# Edits to a minibinder against a gammaproteobacterial methyltransferase domain

The target was a methyltransferase domain-containing protein from Gammaproteobacteria, possibly represented here by a single domain. The site lay near its C-terminus, where an acidic helix and loops adjoin exposed strands. A 69-residue minibinder faced this surface with its second and third helices.

Target sequence: MNSAPPSFFVSNHIDLIRAGGRVLDLACGNGRHTRMLLEKGFEVTAVDIKVDGISDISDHPRLTSLELDMEQAGDPWPLPNYPTKRFDGIIVTNYLHRPQFPHIAASLAAEGILVYETFMIGNEKYGKPSNPSFLLREDELTEAFESLTVLDFEQGFRDSPSPAMVQSLCARAD

Starting binder sequence: QPPDRPISEMTLDDLRDYLAANPRALRRYGAQDKVLQRLAEKAQEGDPNAARRLRKQVRRLRARLAAMQ

A model of the two together, with the target as the first chain:
């Protein structure tokens, strides 16, 4: 029921998304960003391999919850209506699956906003994730999303909510 | 001081000066200039991937600024 608070970086950038727009919360977990986005008036598509953590809000009129394996072989982007239906915002936090990067970019509508925040190289010093396949390289999000216009970018040590190495990107599709 | 040359011919330094002189462009692309400056620093340190990406991103910024005119 109760989820962790939203990311500070995500909270600071969601007002860049077109008011009332369609937002994808990819790997939404217990819905800390989904709940905030719904409170702000967005139409939210929340995707995770397990969505029971948002079952308490499943009846919300602006929520579509999708229980999907987004890493399944043979279909790297199994979202309904891809590639024709685009999002005004895409939120990705604490999740990294590199084959998705081009599809994330392609799923943004014109002027659509990506907010991506996850762990980077050096985080193994502080805890999990520590496996390099789940850690961004230095500057990786700016390289992966070089077709978008960067609006904000941070990387390095973050002390709050806990010590970690994190990379955070906000970018716009033009 | 804004550069005299066409946007399609602007160097990275010209683009920085252009953005500083153009508030609408600065608001829309100012953070992108910072990414280019970081790539330029890495390229000067000998990173060939940074040099390649810098050239690509300069072309993109030129095109985006030209489309604003």
């Amino acid at each position: 029921m109760n989820s962790a608070p939203p990311s500070f970086f995500v909270s600071n950038h969601i007002d860049l998304i077109r008011a009332g727009g369609r937002v994808l919360d990819l790997a939404c977990g217990n819905g800390r960003h989904t709940r905030m986005l719904l409170e702000k008036g967005f139409e939210v598509t929340a995707v995770d391999i397990k969505v029971d953590g948002i079952s308490d809000i499943s009846d919300h009129p602006r929520l579509t919850s999708l229980e999907l394996d987004m890493e399944q072989a043979g279909d790297p982007w199994p979202l309904p209506n891809y590639p024709t239906k685009r999002f005004d915002g895409i939120i990705v936090t604490n999740y990294l699956h590199r084959p998705q990067f081009p599809h994330i970019a392609a799923s943004l509508a014109a002027e659509g906003i990506l907010v991506y925040e996850t762990f980077m190289i050096g985080n193994e010093k502080y805890g999990k994730p520590s496996n390099p396949s789940f850690l961004l390289r230095e500057d990786e999000l700016t390289e992966a999303f070089e077709s978008l216009t960067v609006l904000d970018f941070e990387q390095g040590f973050r002390d709050s909510p806990s010590p970690a190495m994190v990379q955070s990107l906000c970018a716009r599709a033009d | 001081q804004p550069p005299d040359r066409p946007i399609s011919e602007m160097t990275l330094d010209d683009l920085r000066d252009y953005l500083a002189a153009n508030p609408r462009a600065l608001r829309r692309y100012g953070a992108q200039d910072k990414v280019l400056q970081r790539l330029a620093e890495k390229a000067q340190e000998g990173d060939p991937n940074a040099a390649r990406r810098l050239r690509k991103q300069v072309r993109r910024l030129r095109a985006r600024l030209a489309a604003m005119q």

All structures and binding outcomes were computed, and none was confirmed by experiment. Edits refer to binder residues. Each mutant was made from, and compared with, the best design so far, called the working design.

## Lys42→Arg + Arg53→Gln

Lys42, in helix 2, formed a salt bridge with target Asp139. Arg53, in helix 3, lay against target Glu143 and paired with Glu146. The predicted effect on binding was strongly unfavorable, and the mutant could not be placed reliably. Arginine preserves the charge at 42, so neutralizing 53 was a plausible cause, though the edits were not separated.

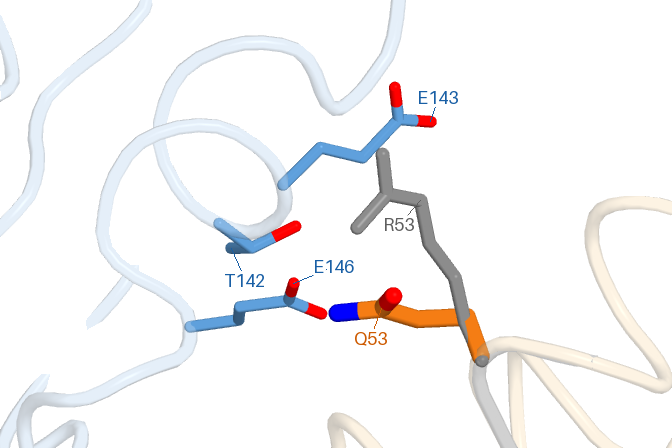
Arg53→Gln overlaid on the working design's pose near target Thr142, Glu143 and Glu146, with the old side chain gray, the new one orange and target residues blue. The close-ups each come from a single predicted structure, whose polar contacts are dashed; a bond that most other predictions lack is treated as absent in the text.

## Arg24→Glu + Val58→Ile

Neither Arg24 in helix 2 nor Val58 in helix 3 had a persistent target contact. With these edits, the complex was predicted to be about as stable as before. The new residues also stayed off the interface, which probably explained why a charge reversal was tolerated. The starting sequence remained the working design.

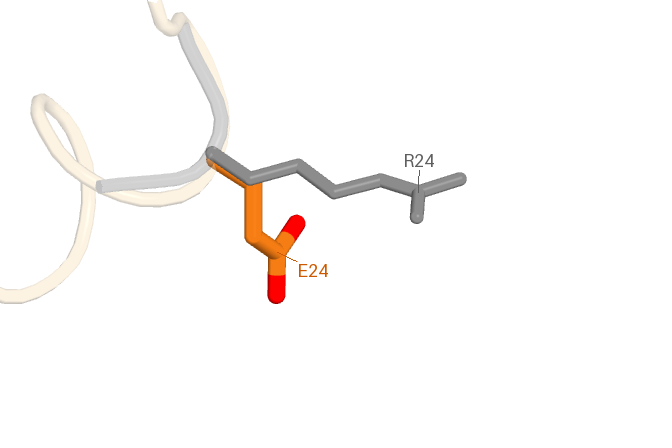
Arg24→Glu, with no target residue near enough to be drawn.

## Gln32→Ile + Arg38→His + Arg64→Asn

In helix 2, Gln32 hydrogen-bonded to the target's Val150 backbone, and Arg38 paired with Glu138 and Asp139. In helix 3, Arg64 bridged to target Asp174 and hydrogen-bonded to Thr149 and the Ser147 backbone. Following these edits, modelled binding was weaker.

Ile32 merely rested against Val150, His38 replaced salt bridges with hydrogen bonds, and Asn64 only grazed Thr149. Binder Lys34 and Val35 reached target Phe153, and Arg53 reached Thr142, but these gains apparently did not offset the lost polar interactions.

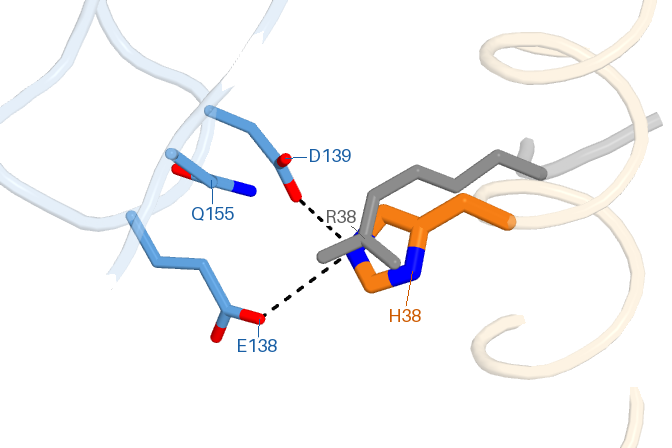
Arg38→His beside target Glu138, Asp139 and Gln155.

## Met10→Phe + Arg27→Glu + Gln32→Glu

Met10, in a loop, and Arg27, in helix 2, made no lasting target contact, whereas Gln32 bonded to the Val150 backbone. The mutant was predicted to bind far more loosely than the working design and had no dependable binding mode. Glutamate lacks glutamine's amide donor, which may have mattered against the target backbone, although indirect effects of the other edits remained possible.

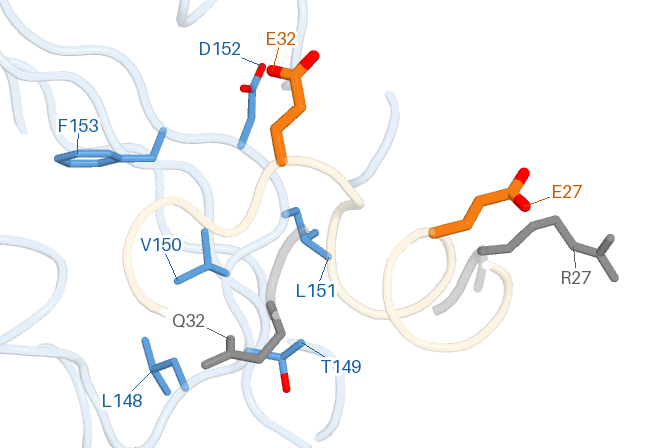
Gln32→Glu and Arg27→Glu overlaid on the working design's pose beside target Leu148 through Phe153.

## Ala31→Met + Arg53→Glu + Arg64→Asp

Ala31, in helix 2, sat against target Leu151, while Arg53 and Arg64 paired with Glu146 and Asp174, respectively. If tested, this mutant would be expected to fall far behind the working design. Its position on the target was uncertain. The charge reversals would set acid against acid, and methionine may have crowded the strand.

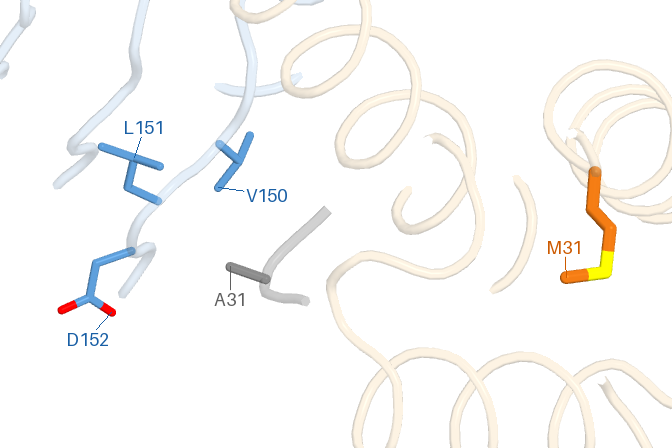
Ala31→Met overlaid on the working design's pose near target Val150, Leu151 and Asp152.

## Arg28→His + Lys42→Gln

Arg28, in helix 2, formed salt bridges with target Glu111 and Asp174. It also bonded to the backbone of Arg172 and lay against that like-charged residue. Lys42 paired with Asp139. The computed effect was highly unfavorable for binding, with no trustworthy placement. Both replacements are largely uncharged, so salt bridges were presumably lost without compensation.

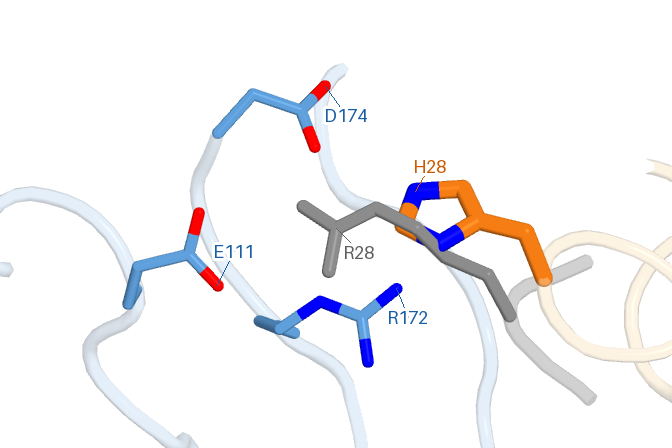
Arg28→His near target Glu111, Arg172 and Asp174.

## Ala31→Val + Lys42→Glu

Ala31 touched target Leu151, and Lys42 countered the charge of Asp139. With these substitutions, the predicted complex was much less stable and its geometry unresolved. Glu42 would probably repel Asp139, while branched valine suits a helix less well than alanine and needs more room.

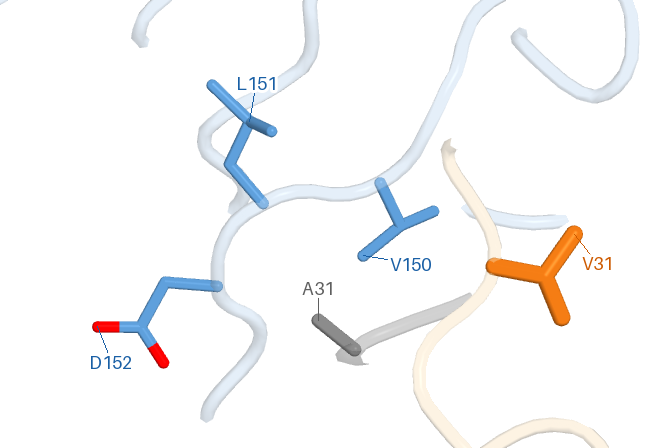
Ala31→Val superimposed on the working design's pose beside target Val150, Leu151 and Asp152.

## Gln32→Arg + Arg53→His + Gln57→Tyr

Gln32 and helix 3 residue Gln57 hydrogen-bonded to the target backbone at Val150 and Glu146, respectively, and Arg53 paired with the Glu146 side chain. After these edits, the binder was predicted to bind much more weakly, without a convincing orientation. The larger residues may have fitted poorly against the backbone, and histidine offers less reach and charge than arginine.

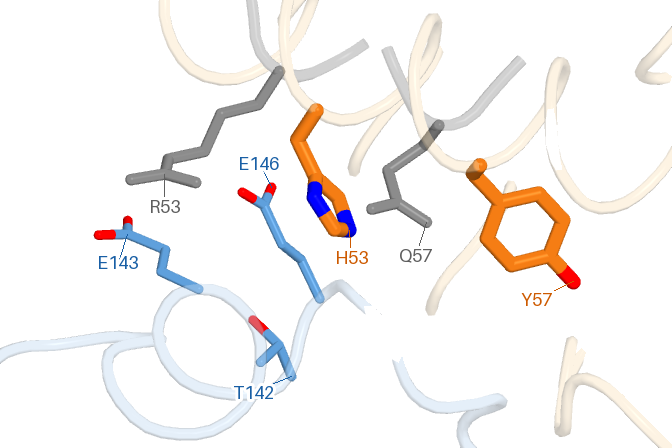
Arg53→His and Gln57→Tyr overlaid on the working design's pose near target Thr142, Glu143 and Glu146.

## Gln32→Leu + Lys56→Arg + Arg64→His

Gln32 bonded to the target's Val150 backbone, Lys56 in helix 3 paired with Glu146, and Arg64 engaged Ser147, Thr149 and Asp174. Modelling indicated a far looser binder than the working design, with no credible docked arrangement. Lys56→Arg conserved charge, so suspicion fell mainly on leucine's inability to form side-chain hydrogen bonds and histidine's short reach.

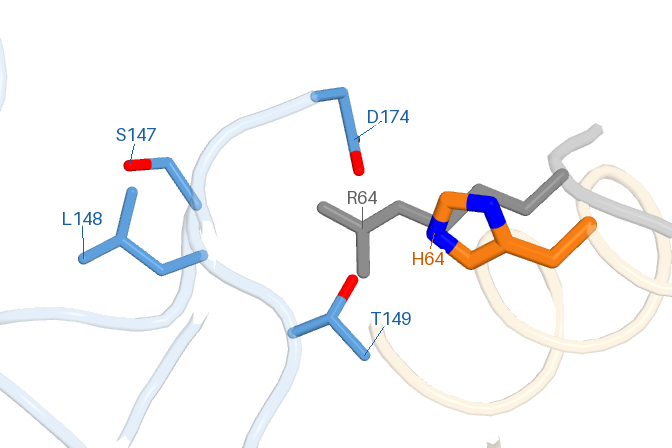
Arg64→His beside target Ser147, Leu148, Thr149 and Asp174.

## Ala31→Asn + Arg60→Ser

Ala31 rested on target Leu151, while Arg60 in helix 3 only brushed Glu146 and Ser147. The mutant was predicted to come out far behind the working design and could not be positioned with confidence. Such modest contacts did not readily explain so large a loss. A bulkier, polar residue against Leu151 or reduced attraction to the acidic surface may have contributed.

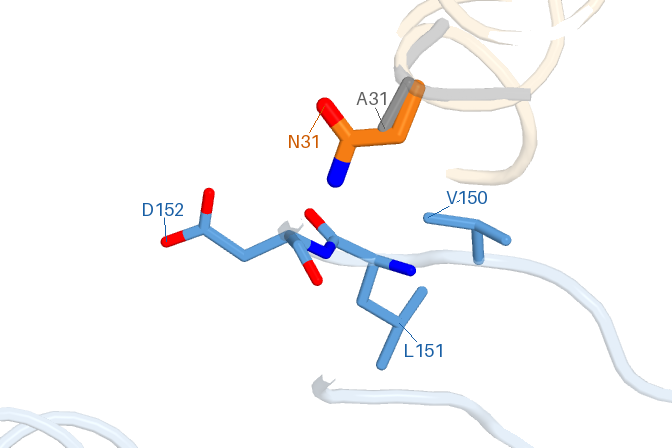
Ala31→Asn superimposed on the working design's pose near target Val150, Leu151 and Asp152.

## Arg28→Lys + Arg38→Gln + Arg64→Lys

All three arginines paired with target acids: Arg28 with Glu111 and Asp174, Arg38 with Glu138 and Asp139, and Arg64 with Asp174. The predicted effect was again strongly unfavorable, leaving no reliable model of the complex. Glutamine removed the charge at 38, and the lysines, although positive, may have failed to reproduce arginine's branched hydrogen bonding.

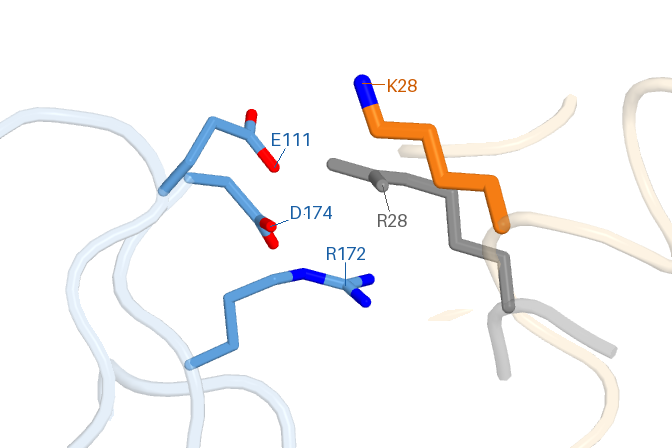
Arg28→Lys near target Glu111, Arg172 and Asp174.

## Asp33→Phe + Val58→Ile

Asp33 in helix 2 and Val58 in helix 3 both lacked stable target contacts. With these edits, the complex was predicted to be more stable, and the mutant became the working design.

Neither new residue engaged the target. Binder Val35 gained packing against target Thr142, while Arg28 lost its Asp174 salt bridge and its bond to the Arg172 backbone. These changes did not clearly explain the gain. Ile58 had appeared in a neutral mutant, which pointed toward Phe33, perhaps acting through the binder's own packing, but Phe33 was never examined alone.

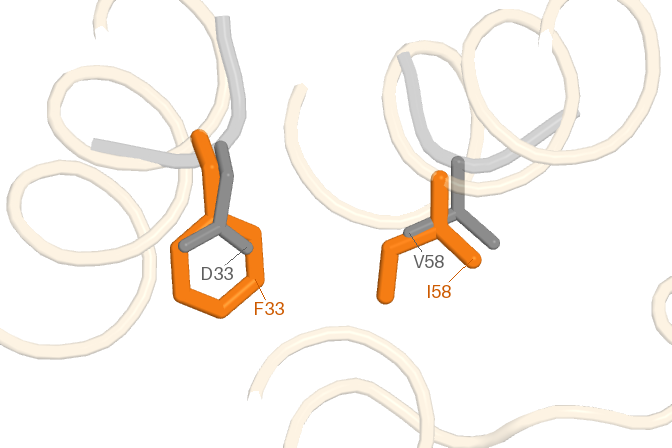
Asp33→Phe and Val58→Ile, with no target residue near enough to be drawn.

## Arg28→Asn + Lys42→His + Arg64→Leu

In the new working design, Arg28 paired with target Glu111 and still lay against Arg172. Lys42 paired with Asp139, and Arg64 engaged Ser147, Thr149 and Asp174. Following these edits, computed binding was much weaker, and no placement was well supported. Removing positive charges along the site probably cost the salt bridges, and leucine could not replace Arg64's hydrogen bonds. None of the edits was retained.

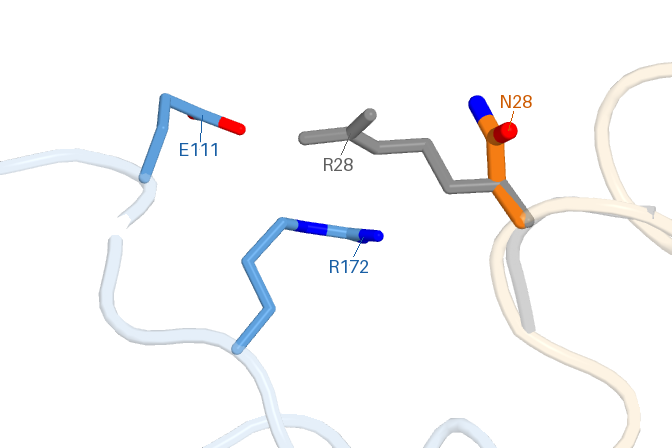
Arg28→Asn overlaid on the working design's pose near target Glu111 and Arg172.

## Arg28→Glu + Val35→Ile + Lys56→Arg

Arg28 lay between an attractive partner, target Glu111, and a repulsive one, Arg172. Val35, in helix 2, touched Thr142 and Val150, and Lys56 paired with Glu146. The mutant was predicted to bind more tightly than the working design and replaced it.

Glu28 gave up Glu111 but formed a salt bridge with Arg172, turning a likely repulsion into attraction. The larger Ile35 kept valine's contacts and reached Phe153. Arg56 maintained the Glu146 pairing, and binder Arg60 now also packed against and bridged to that acid. Each change could have helped, but their shares were not resolved.

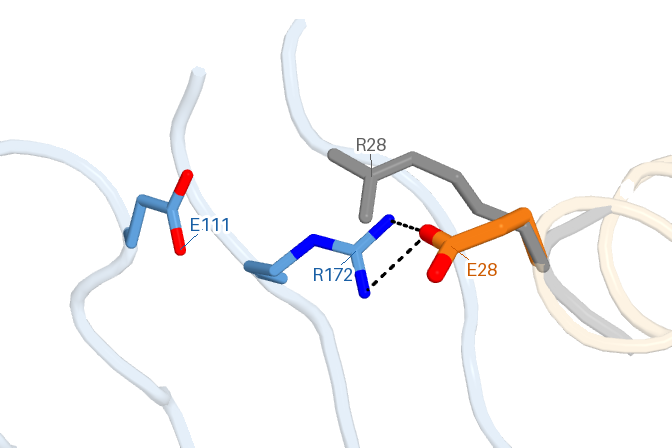
Arg28→Glu beside target Glu111 and Arg172.

## Glu28→Gln + Arg60→Lys

Glu28 paired with target Arg172, while Arg60 engaged Glu146 through packing, a salt bridge and a hydrogen bond to its backbone. If tested, this mutant would be expected to trail the working design. Gln28 only skimmed Thr149, Leu151 and Arg172, and Lys60 kept just the backbone bond. Binder Lys42 gained a salt bridge with Glu138, apparently too little to offset the lost pairings. These edits were not kept.

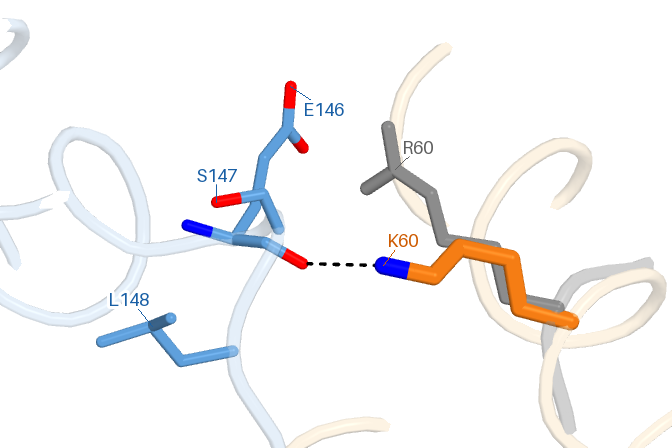
Arg60→Lys near target Glu146, Ser147 and Leu148.

## The final design and the target's preferences

The best design carried Arg28→Glu + Asp33→Phe + Val35→Ile + Lys56→Arg + Val58→Ile. It was predicted to bind far better than the starting design, through a confidently modelled interface.

Final binder sequence: QPPDRPISEMTLDDLRDYLAANPRALREYGAQFKILQRLAEKAQEGDPNAARRLRRQIRRLRARLAAMQ

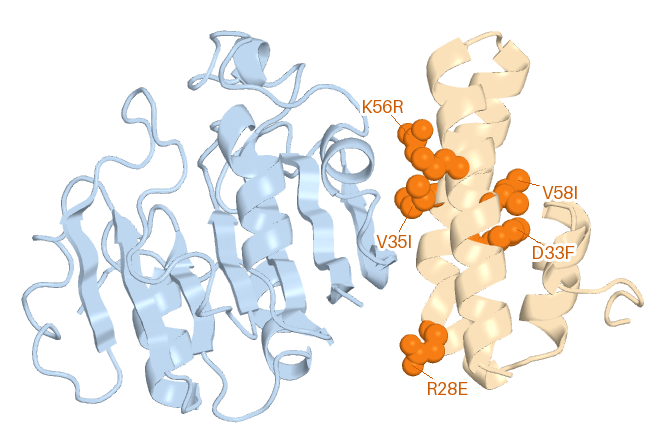
The final complex, with the target pale blue, the binder pale orange and side chains that differ from the start as orange spheres.

The predictions favored long, positive side chains facing the target's acids: binder Arg38 and Lys42 at Asp139, Arg53, Arg56 and Arg60 around Glu146, and Arg64 at Asp174, Ser147 and Thr149. Position 28 was the exception, where glutamate complemented target Arg172.

Between the charged contacts, the predictions favored close nonpolar packing, with binder Tyr29 on target Thr149, a small Ala31 on Val150 and Leu151, and Ile35 on Thr142, Val150 and Phe153. The amides of Gln32 and Gln57 suited the exposed target backbone. Phe33 and Ile58 accompanied a gain from outside the interface.

The modelled results argued against enlarging Ala31, replacing Gln32, making position 28 neutral, or removing the positive charge at 38, 42, 53, 60 or 64. Even swaps between lysine and arginine were not dependably harmless. Because every mutant combined edits, these preferences remained inferences about individual positions.